The binder covers a patch of a PadR-type transcription regulator from Nocardiaceae (annotated as a PadR N-terminal domain-containing protein). The patch spans two helices, neighbouring strands and the loops around them. The binder is a helical miniprotein of 89 residues that meets this surface mainly with its second and third helices.

Target sequence: MGSLSGSAMLDCGLLLLLAERPDHGYSLRDRLEKFGLHIHDEPGVLYRRLHVLERRGLIEHCLHRSSRGPTRKVYSATAVGMAELDNQASSLRDTFGIIRQWLIAHSDLIADDVDR

Starting binder: MTLSEILESAREILEKARNGDLDPDDDFKDYIDPALSFLFHDTGIDPDDPDDPLTYLFHAIDNFYSDLAYGDLNEEYIEELEEAIEELE

All structures and outcomes here are computed predictions, plausible but untested by experiment. Each trial makes replacements in the reference, the best design so far, and is compared with it.

At the outset, binder helix 2 lies across the target's Tyr26 and reaches its Pro43. Helix 3 surrounds target Tyr47, with binder Asp62 hydrogen bonding to that tyrosine and to the backbone of target Gly25 and Tyr26.

## Trial 1: L36V, P47T, Y70R

Binder Leu36 rests on target Tyr26, Pro47 in the binder's loop grazes target His24 and Arg72, and Tyr70 on helix 3 leans on target His51. With all three replaced, predicted affinity is lower.

Valine and arginine keep the old partners, and threonine hydrogen bonds to target His24. Target Pro43 exchanges its contact with binder Asp25 for one with Tyr65. These contacts do not explain the decline.

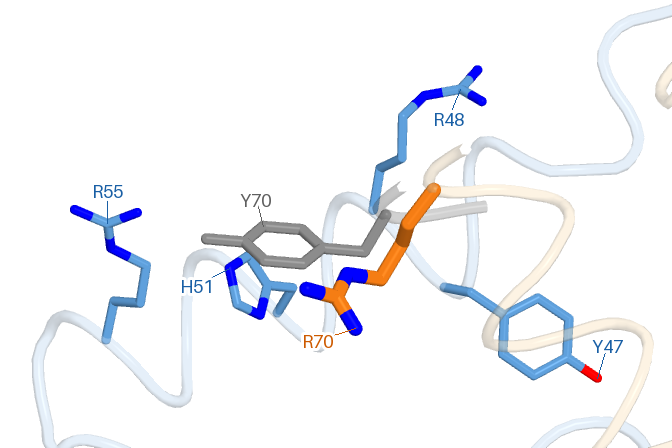
Y70R near target Tyr47, Arg48 and His51, with the old side chain gray, the new one orange and target residues blue. The close-ups each come from a single predicted structure, whose polar contacts are dashed; only those that persist from model to model count as bonds in the text.

## Trial 2: P47E, A69L, E76A

Binder Pro47 is replaced again, along with Ala69, which sits against target Tyr47, and Glu76, which forms a salt bridge with target Arg65. The modelled interaction gets weaker.

Binder Glu47 hydrogen bonds to target His24 and Leu69 reaches target Arg48, but the salt bridge goes. Binder Asp62 also loses its bonds to the target backbone. The bulkier leucine may displace helix 3, although this trial cannot separate the replacements.

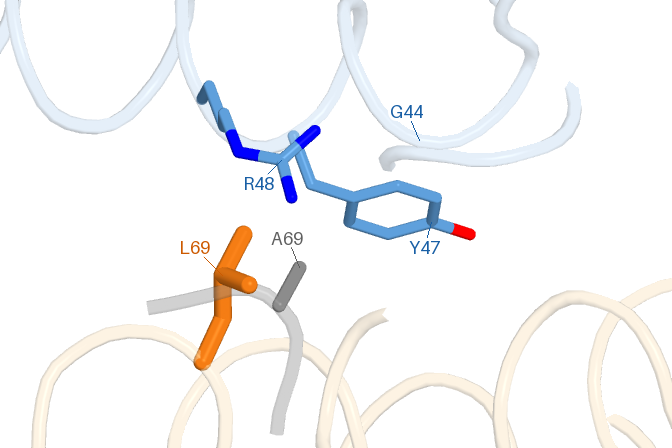
A69L beside target Gly44, Tyr47 and Arg48.

## Trial 3: K29H

Lys29, on binder helix 2, only brushes target Asp41 and Pro43. Histidine leaves predicted affinity essentially unchanged and is not kept.

The ring settles against target Pro43, and binder Tyr70 gains a hydrogen bond to target His51. Added contacts evidently need not bring a net benefit.

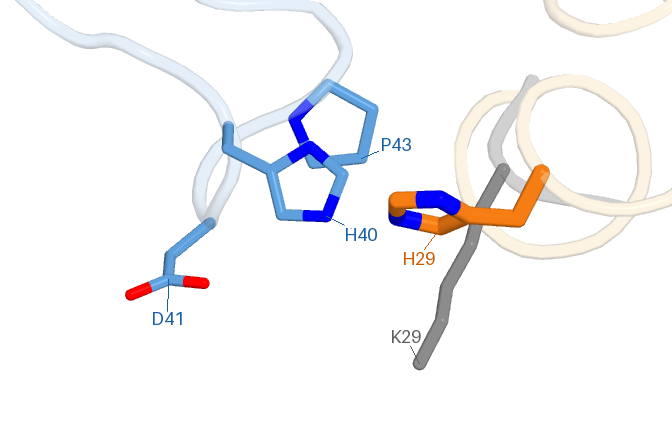
K29H with target His40, Asp41 and Pro43.

## Trial 4: E76D

This replacement shortens binder Glu76, the helix 4 partner of target Arg65, while preserving its charge. The modelled interaction is about as strong as before, and the reference stands.

Aspartate makes no steady contact with the target. The salt bridge therefore seems to be worth little, as is common where water competes for the charges.

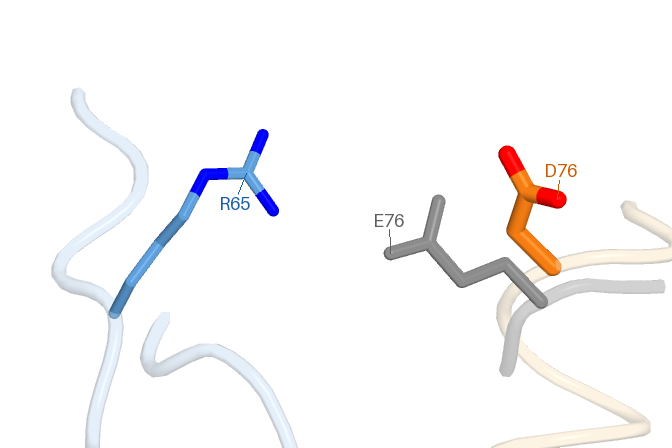
E76D and target Arg65.

## Trial 5: H59W

His59, on binder helix 3, lies against target His24 and Arg72. Predicted affinity is lower with tryptophan.

The indole keeps target Arg72 but trades His24 for Pro70. Binder Phe58 picks up target His24, while Phe40 leaves target Ser27 and Asp30 and binder Asp62 loses its bond to the target's Gly25 backbone. The larger ring probably cannot fit without shifting its neighbours.

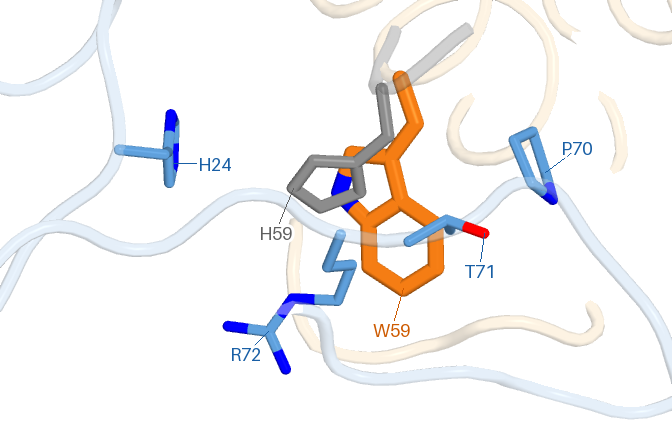
H59W among target His24, Pro70, Thr71 and Arg72.

## Trial 6: S37R, N63G, Y77F

Binder Ser37 is in slight contact with target Tyr26, Asn63 hydrogen bonds to the backbone of target Thr71, and Tyr77 skims target Leu63 and Lys73. The modelled interaction gets far weaker.

The binder can no longer be placed reliably, so there are no new contacts to interpret. Glycine removes a hydrogen-bonding side chain and tends to destabilize helices, and arginine might crowd target Tyr26. Either is a plausible cause, but neither is tested alone.

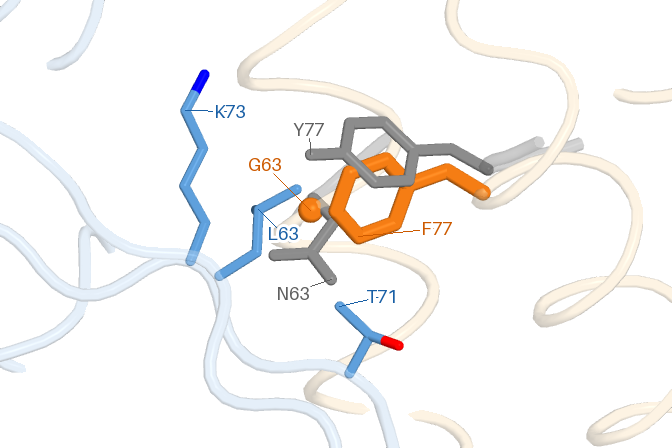
Y77F and N63G with target Leu63, Thr71 and Lys73.

## Trial 7: P24W, D33W, D48Y

Binder Asp33 forms a salt bridge with target Arg29. The other sites are marginal, with binder Pro24 just reaching target Pro43 and binder Asp48 just reaching target His24 and Arg72. Putting aromatics at all three lowers predicted affinity.

Binder Trp24 meets target Gly44 and Tyr47, Trp33 covers target Tyr26, Arg29 and Pro43, and Tyr48 remains peripheral. However, the salt bridge is gone, and binder Tyr65 comes away from target Gly44. The new rings may gain their contacts at the expense of existing ones.

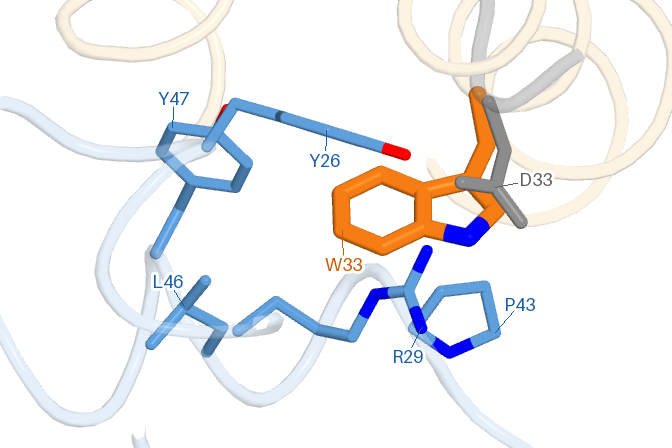
D33W near target Tyr26, Arg29 and Pro43.

## Trial 8: A10Q

Ala10 is on binder helix 1 and has no lasting contact with the target. Predicted affinity holds level, so the starting design remains the reference.

Glutamine does not engage the target either. Binder Asp25 stops packing against target Pro43, and Tyr65 loses its hydrogen bond to target Gly44, which suggests that both contacts are dispensable.

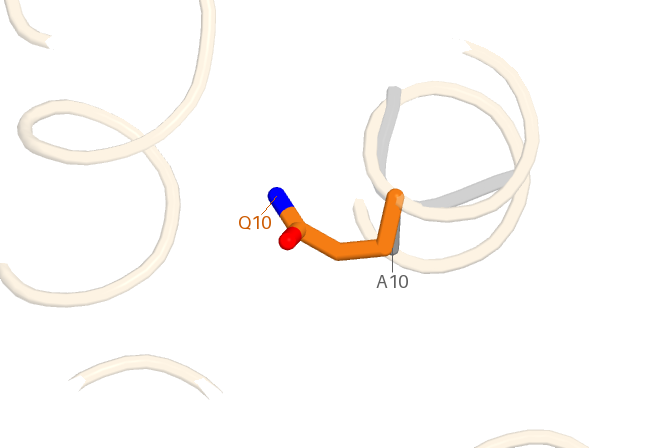
A10Q, with no target residue close enough to draw.

## Trial 9: F40L

Phe40, on binder helix 2, spreads over target Tyr26, Ser27 and Asp30. With leucine the modelled interaction gets stronger, and this design becomes the reference.

Leucine touches only target Tyr26, but binder Asp33 now hydrogen bonds to that tyrosine through both backbone and side chain. The smaller residue probably lets helix 2 settle better around the ring. The gain comes despite the loss of binder Asp51's salt bridge to target Arg68 and binder Tyr65's bond to target Gly44.

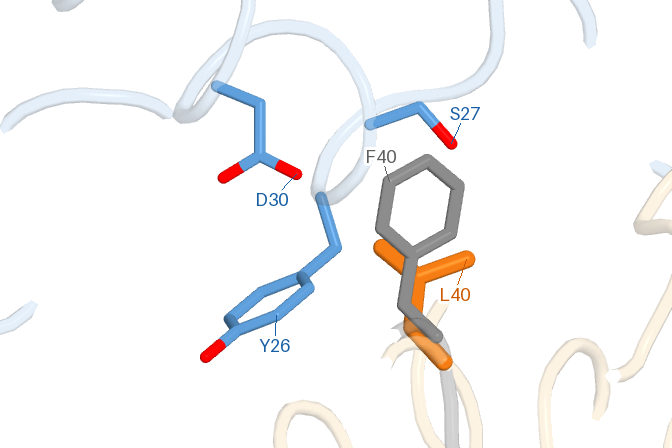
F40L beside target Tyr26, Ser27 and Asp30.

## Trial 10: F28L, Y65I, E80N

Binder Phe28 rests on target Pro43, and Tyr65 on target Gly44 and Tyr47. Binder Glu80 touches target Pro70 and hydrogen bonds to the backbone and side chain of target Thr71. The three replacements give a lower predicted affinity.

Leucine hardly reaches the target, isoleucine retains only target Tyr47, and asparagine loses contact. Binder Asp33 also gives up its backbone bond to target Tyr26. Each new side chain appears too short for its site, though their shares of the loss are unknown.

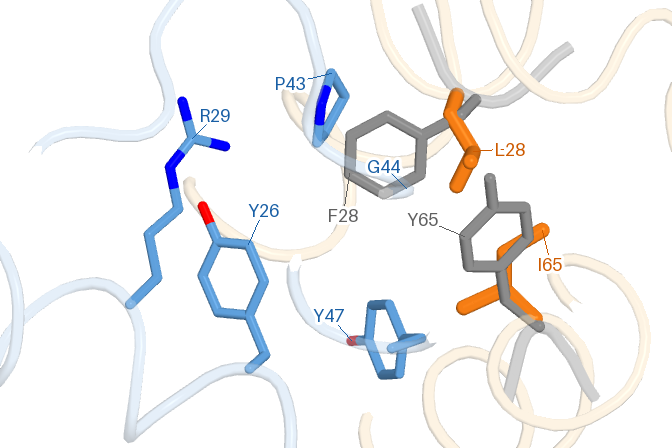
F28L and Y65I near target Pro43, Gly44 and Tyr47.

## Trial 11: Y70I

In the reference, binder Tyr70 both packs against and hydrogen bonds to target His51. Predicted affinity is higher with isoleucine, which is carried forward alongside Leu40.

Isoleucine gives up the hydrogen bond but touches target Arg48 as well as His51. A compact hydrophobic group seems to suit this part of the target helix, perhaps by lying along the aliphatic stem of the arginine.

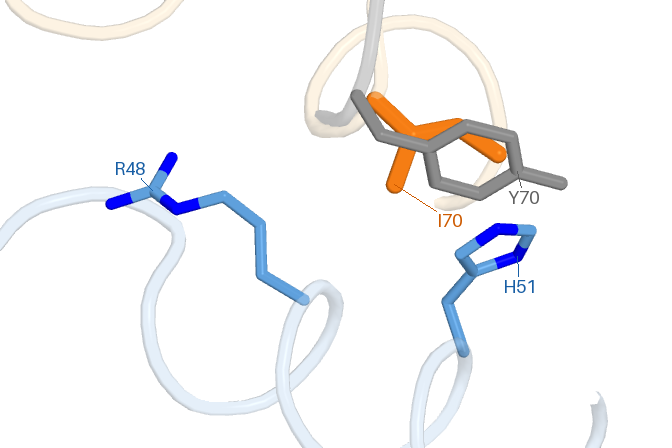
Y70I with target Arg48 and His51.

## Trial 12: A69L

Binder Ala69, whose methyl group meets target Tyr47, now becomes leucine with no accompanying replacement. The modelled interaction is much weaker.

Leucine adds a contact with target Gly44, but binder Ile70 loses target Arg48. Further away, target Tyr26 loses both its packing with binder Leu40 and its backbone bond to Asp62. The likely reading is that leucine wedges apart closely fitting surfaces.

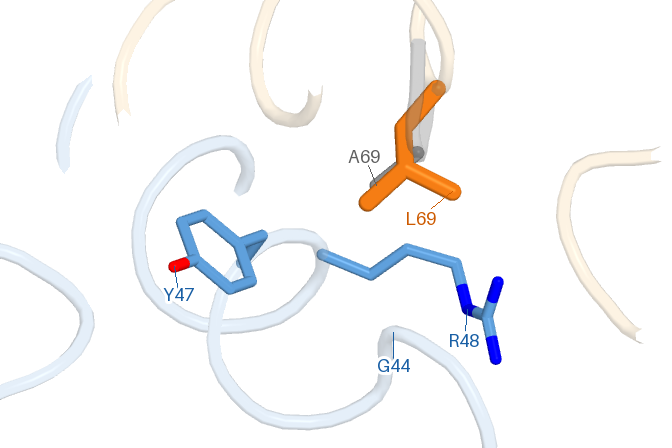
A69L against target Gly44, Tyr47 and Arg48.

## Trial 13: A69M

The same alanine facing target Tyr47 is replaced by methionine, which is unbranched and more flexible than leucine. Predicted affinity is again far lower, and alanine stays.

Methionine reaches target Gly44, Tyr47 and Arg48, while binder Asp25, Tyr65 and Ile70 lose their packing against target Pro43, Gly44 and Arg48, respectively. Since flexibility offers no rescue, size is probably the problem.

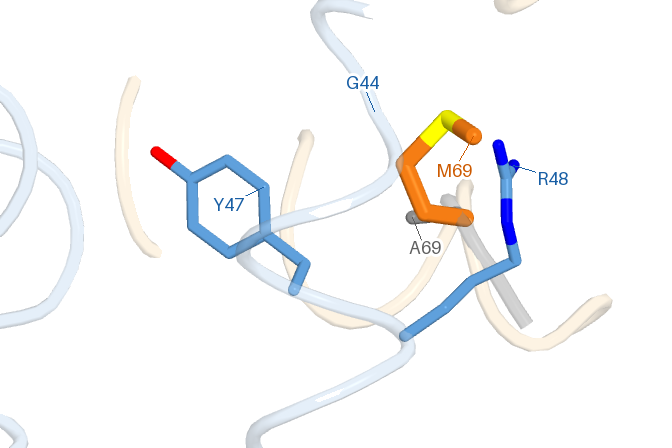
A69M against target Gly44, Tyr47 and Arg48.

## Trial 14: D27M, D33H, Y77W

Binder Asp27 has no steady target partner, Asp33 bonds to target Tyr26 and pairs with Arg29, and binder Tyr77 only skims target Leu63 and Lys73. The modelled interaction gets stronger, and all three replacements enter the reference.

Histidine gives up the salt bridge but keeps the hydrogen bonds to target Tyr26 and packs against it. The backbone of binder Ser37 now bonds to that tyrosine too. Tryptophan lies on target Leu63 and Thr71, apparently filling space that tyrosine left open. Methionine stays out of contact, making the other two the likelier contributors, although none is isolated.

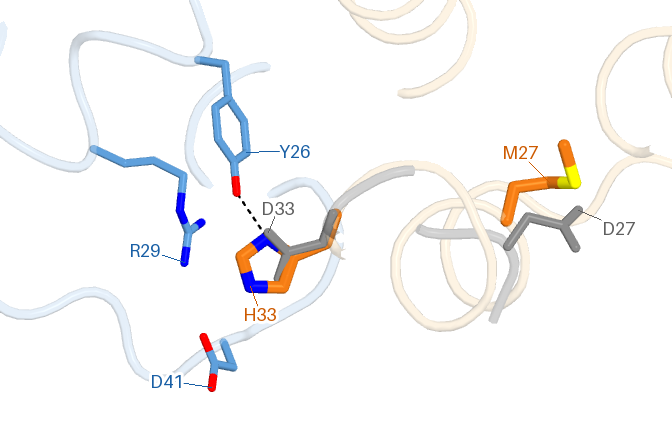
D33H and D27M with target Tyr26, Arg29 and Asp41.

## Trial 15: H33D, Y65F, W77Y

Binder His33, on target Tyr26, and Trp77, on target Leu63 and Thr71, revert to their starting residues. Binder Tyr65, over target Gly44 and Tyr47, loses its hydroxyl. Predicted affinity drops, leaving the reference unchanged.

Aspartate regains target Arg29 and still engages Tyr26, and phenylalanine keeps the old ring's partners. Binder Tyr77 returns to a glancing contact, and His41 stops packing against target Asp30. This fits a useful role for the tryptophan without proving it.

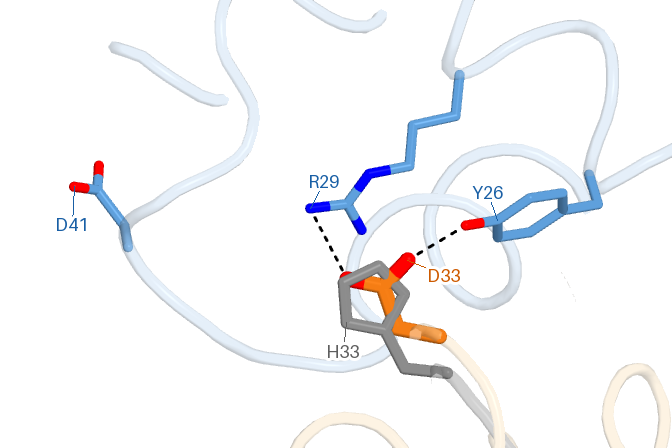
H33D with target Tyr26, Arg29 and Asp41.

## Trial 16: E79D

Glu79, on binder helix 4, makes no persistent target contact. Shortening it leaves the modelled interaction much the same, and the replacement is not adopted.

Aspartate is also out of contact. Neighbouring binder Glu80 loses its bond to the backbone of target Thr71 at no evident cost.

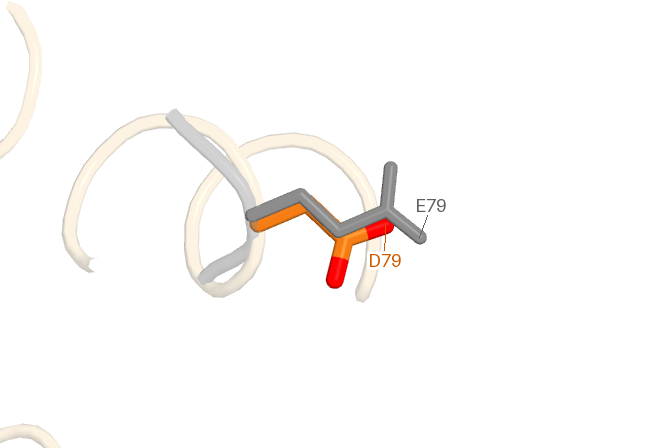
E79D, with no target residue near enough to show.

## The resulting design and its interface

The best design is that of trial 14, carrying D27M, D33H, F40L, Y70I and Y77W. Its predicted affinity is far higher than that of the starting binder, and its interface is modelled with confidence.

Final binder: MTLSEILESAREILEKARNGDLDPDDMFKDYIHPALSFLLHDTGIDPDDPDDPLTYLFHAIDNFYSDLAIGDLNEEWIEELEEAIEELE

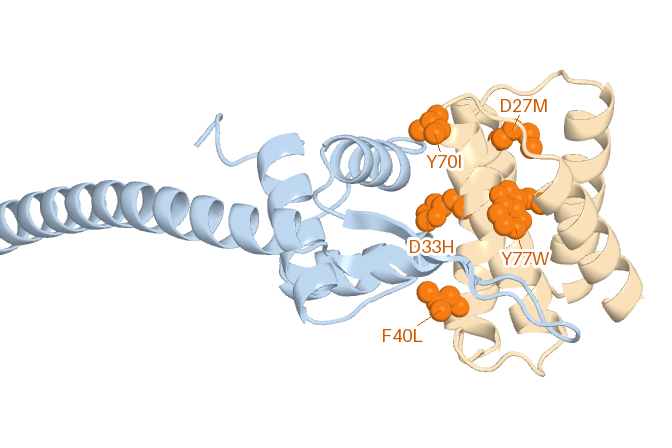
The whole final complex, with the target pale blue, the binder pale orange and side chains that differ from the start as orange spheres.

The predictions favor a close fit around the target's Tyr26 and Tyr47. Binder Asp62 links the two through hydrogen bonds. It is never replaced, but each trial that records a loss of its bonds to the target backbone has lower predicted affinity. Around target Tyr26, the favored binder has leucine rather than phenylalanine at 40, hydrophobic Leu36 and Phe58, and a hydrogen-bonding residue such as histidine at 33. Around target Tyr47 and its helix, it has an aromatic ring at 65, alanine at 69 and a compact hydrophobic isoleucine at 70, with Phe28 covering target Pro43 nearby.

Toward the target's strands and the loop between them, the favored binder keeps His59, offers Asn63 and Glu80 as polar partners for target Thr71, and puts a broad tryptophan at 77. Support for positions 28, 33, 63, 65, 77 and 80 comes only from combined replacements.

The predictions argue most clearly against bulk at binder position 69, and also against tryptophan at 59 and the combination of S37R, N63G and Y77F. Salt bridges to target Arg29, Arg65 and Arg68 appear expendable, and an added contact is unlikely to help if it disturbs the fit around the two target tyrosines.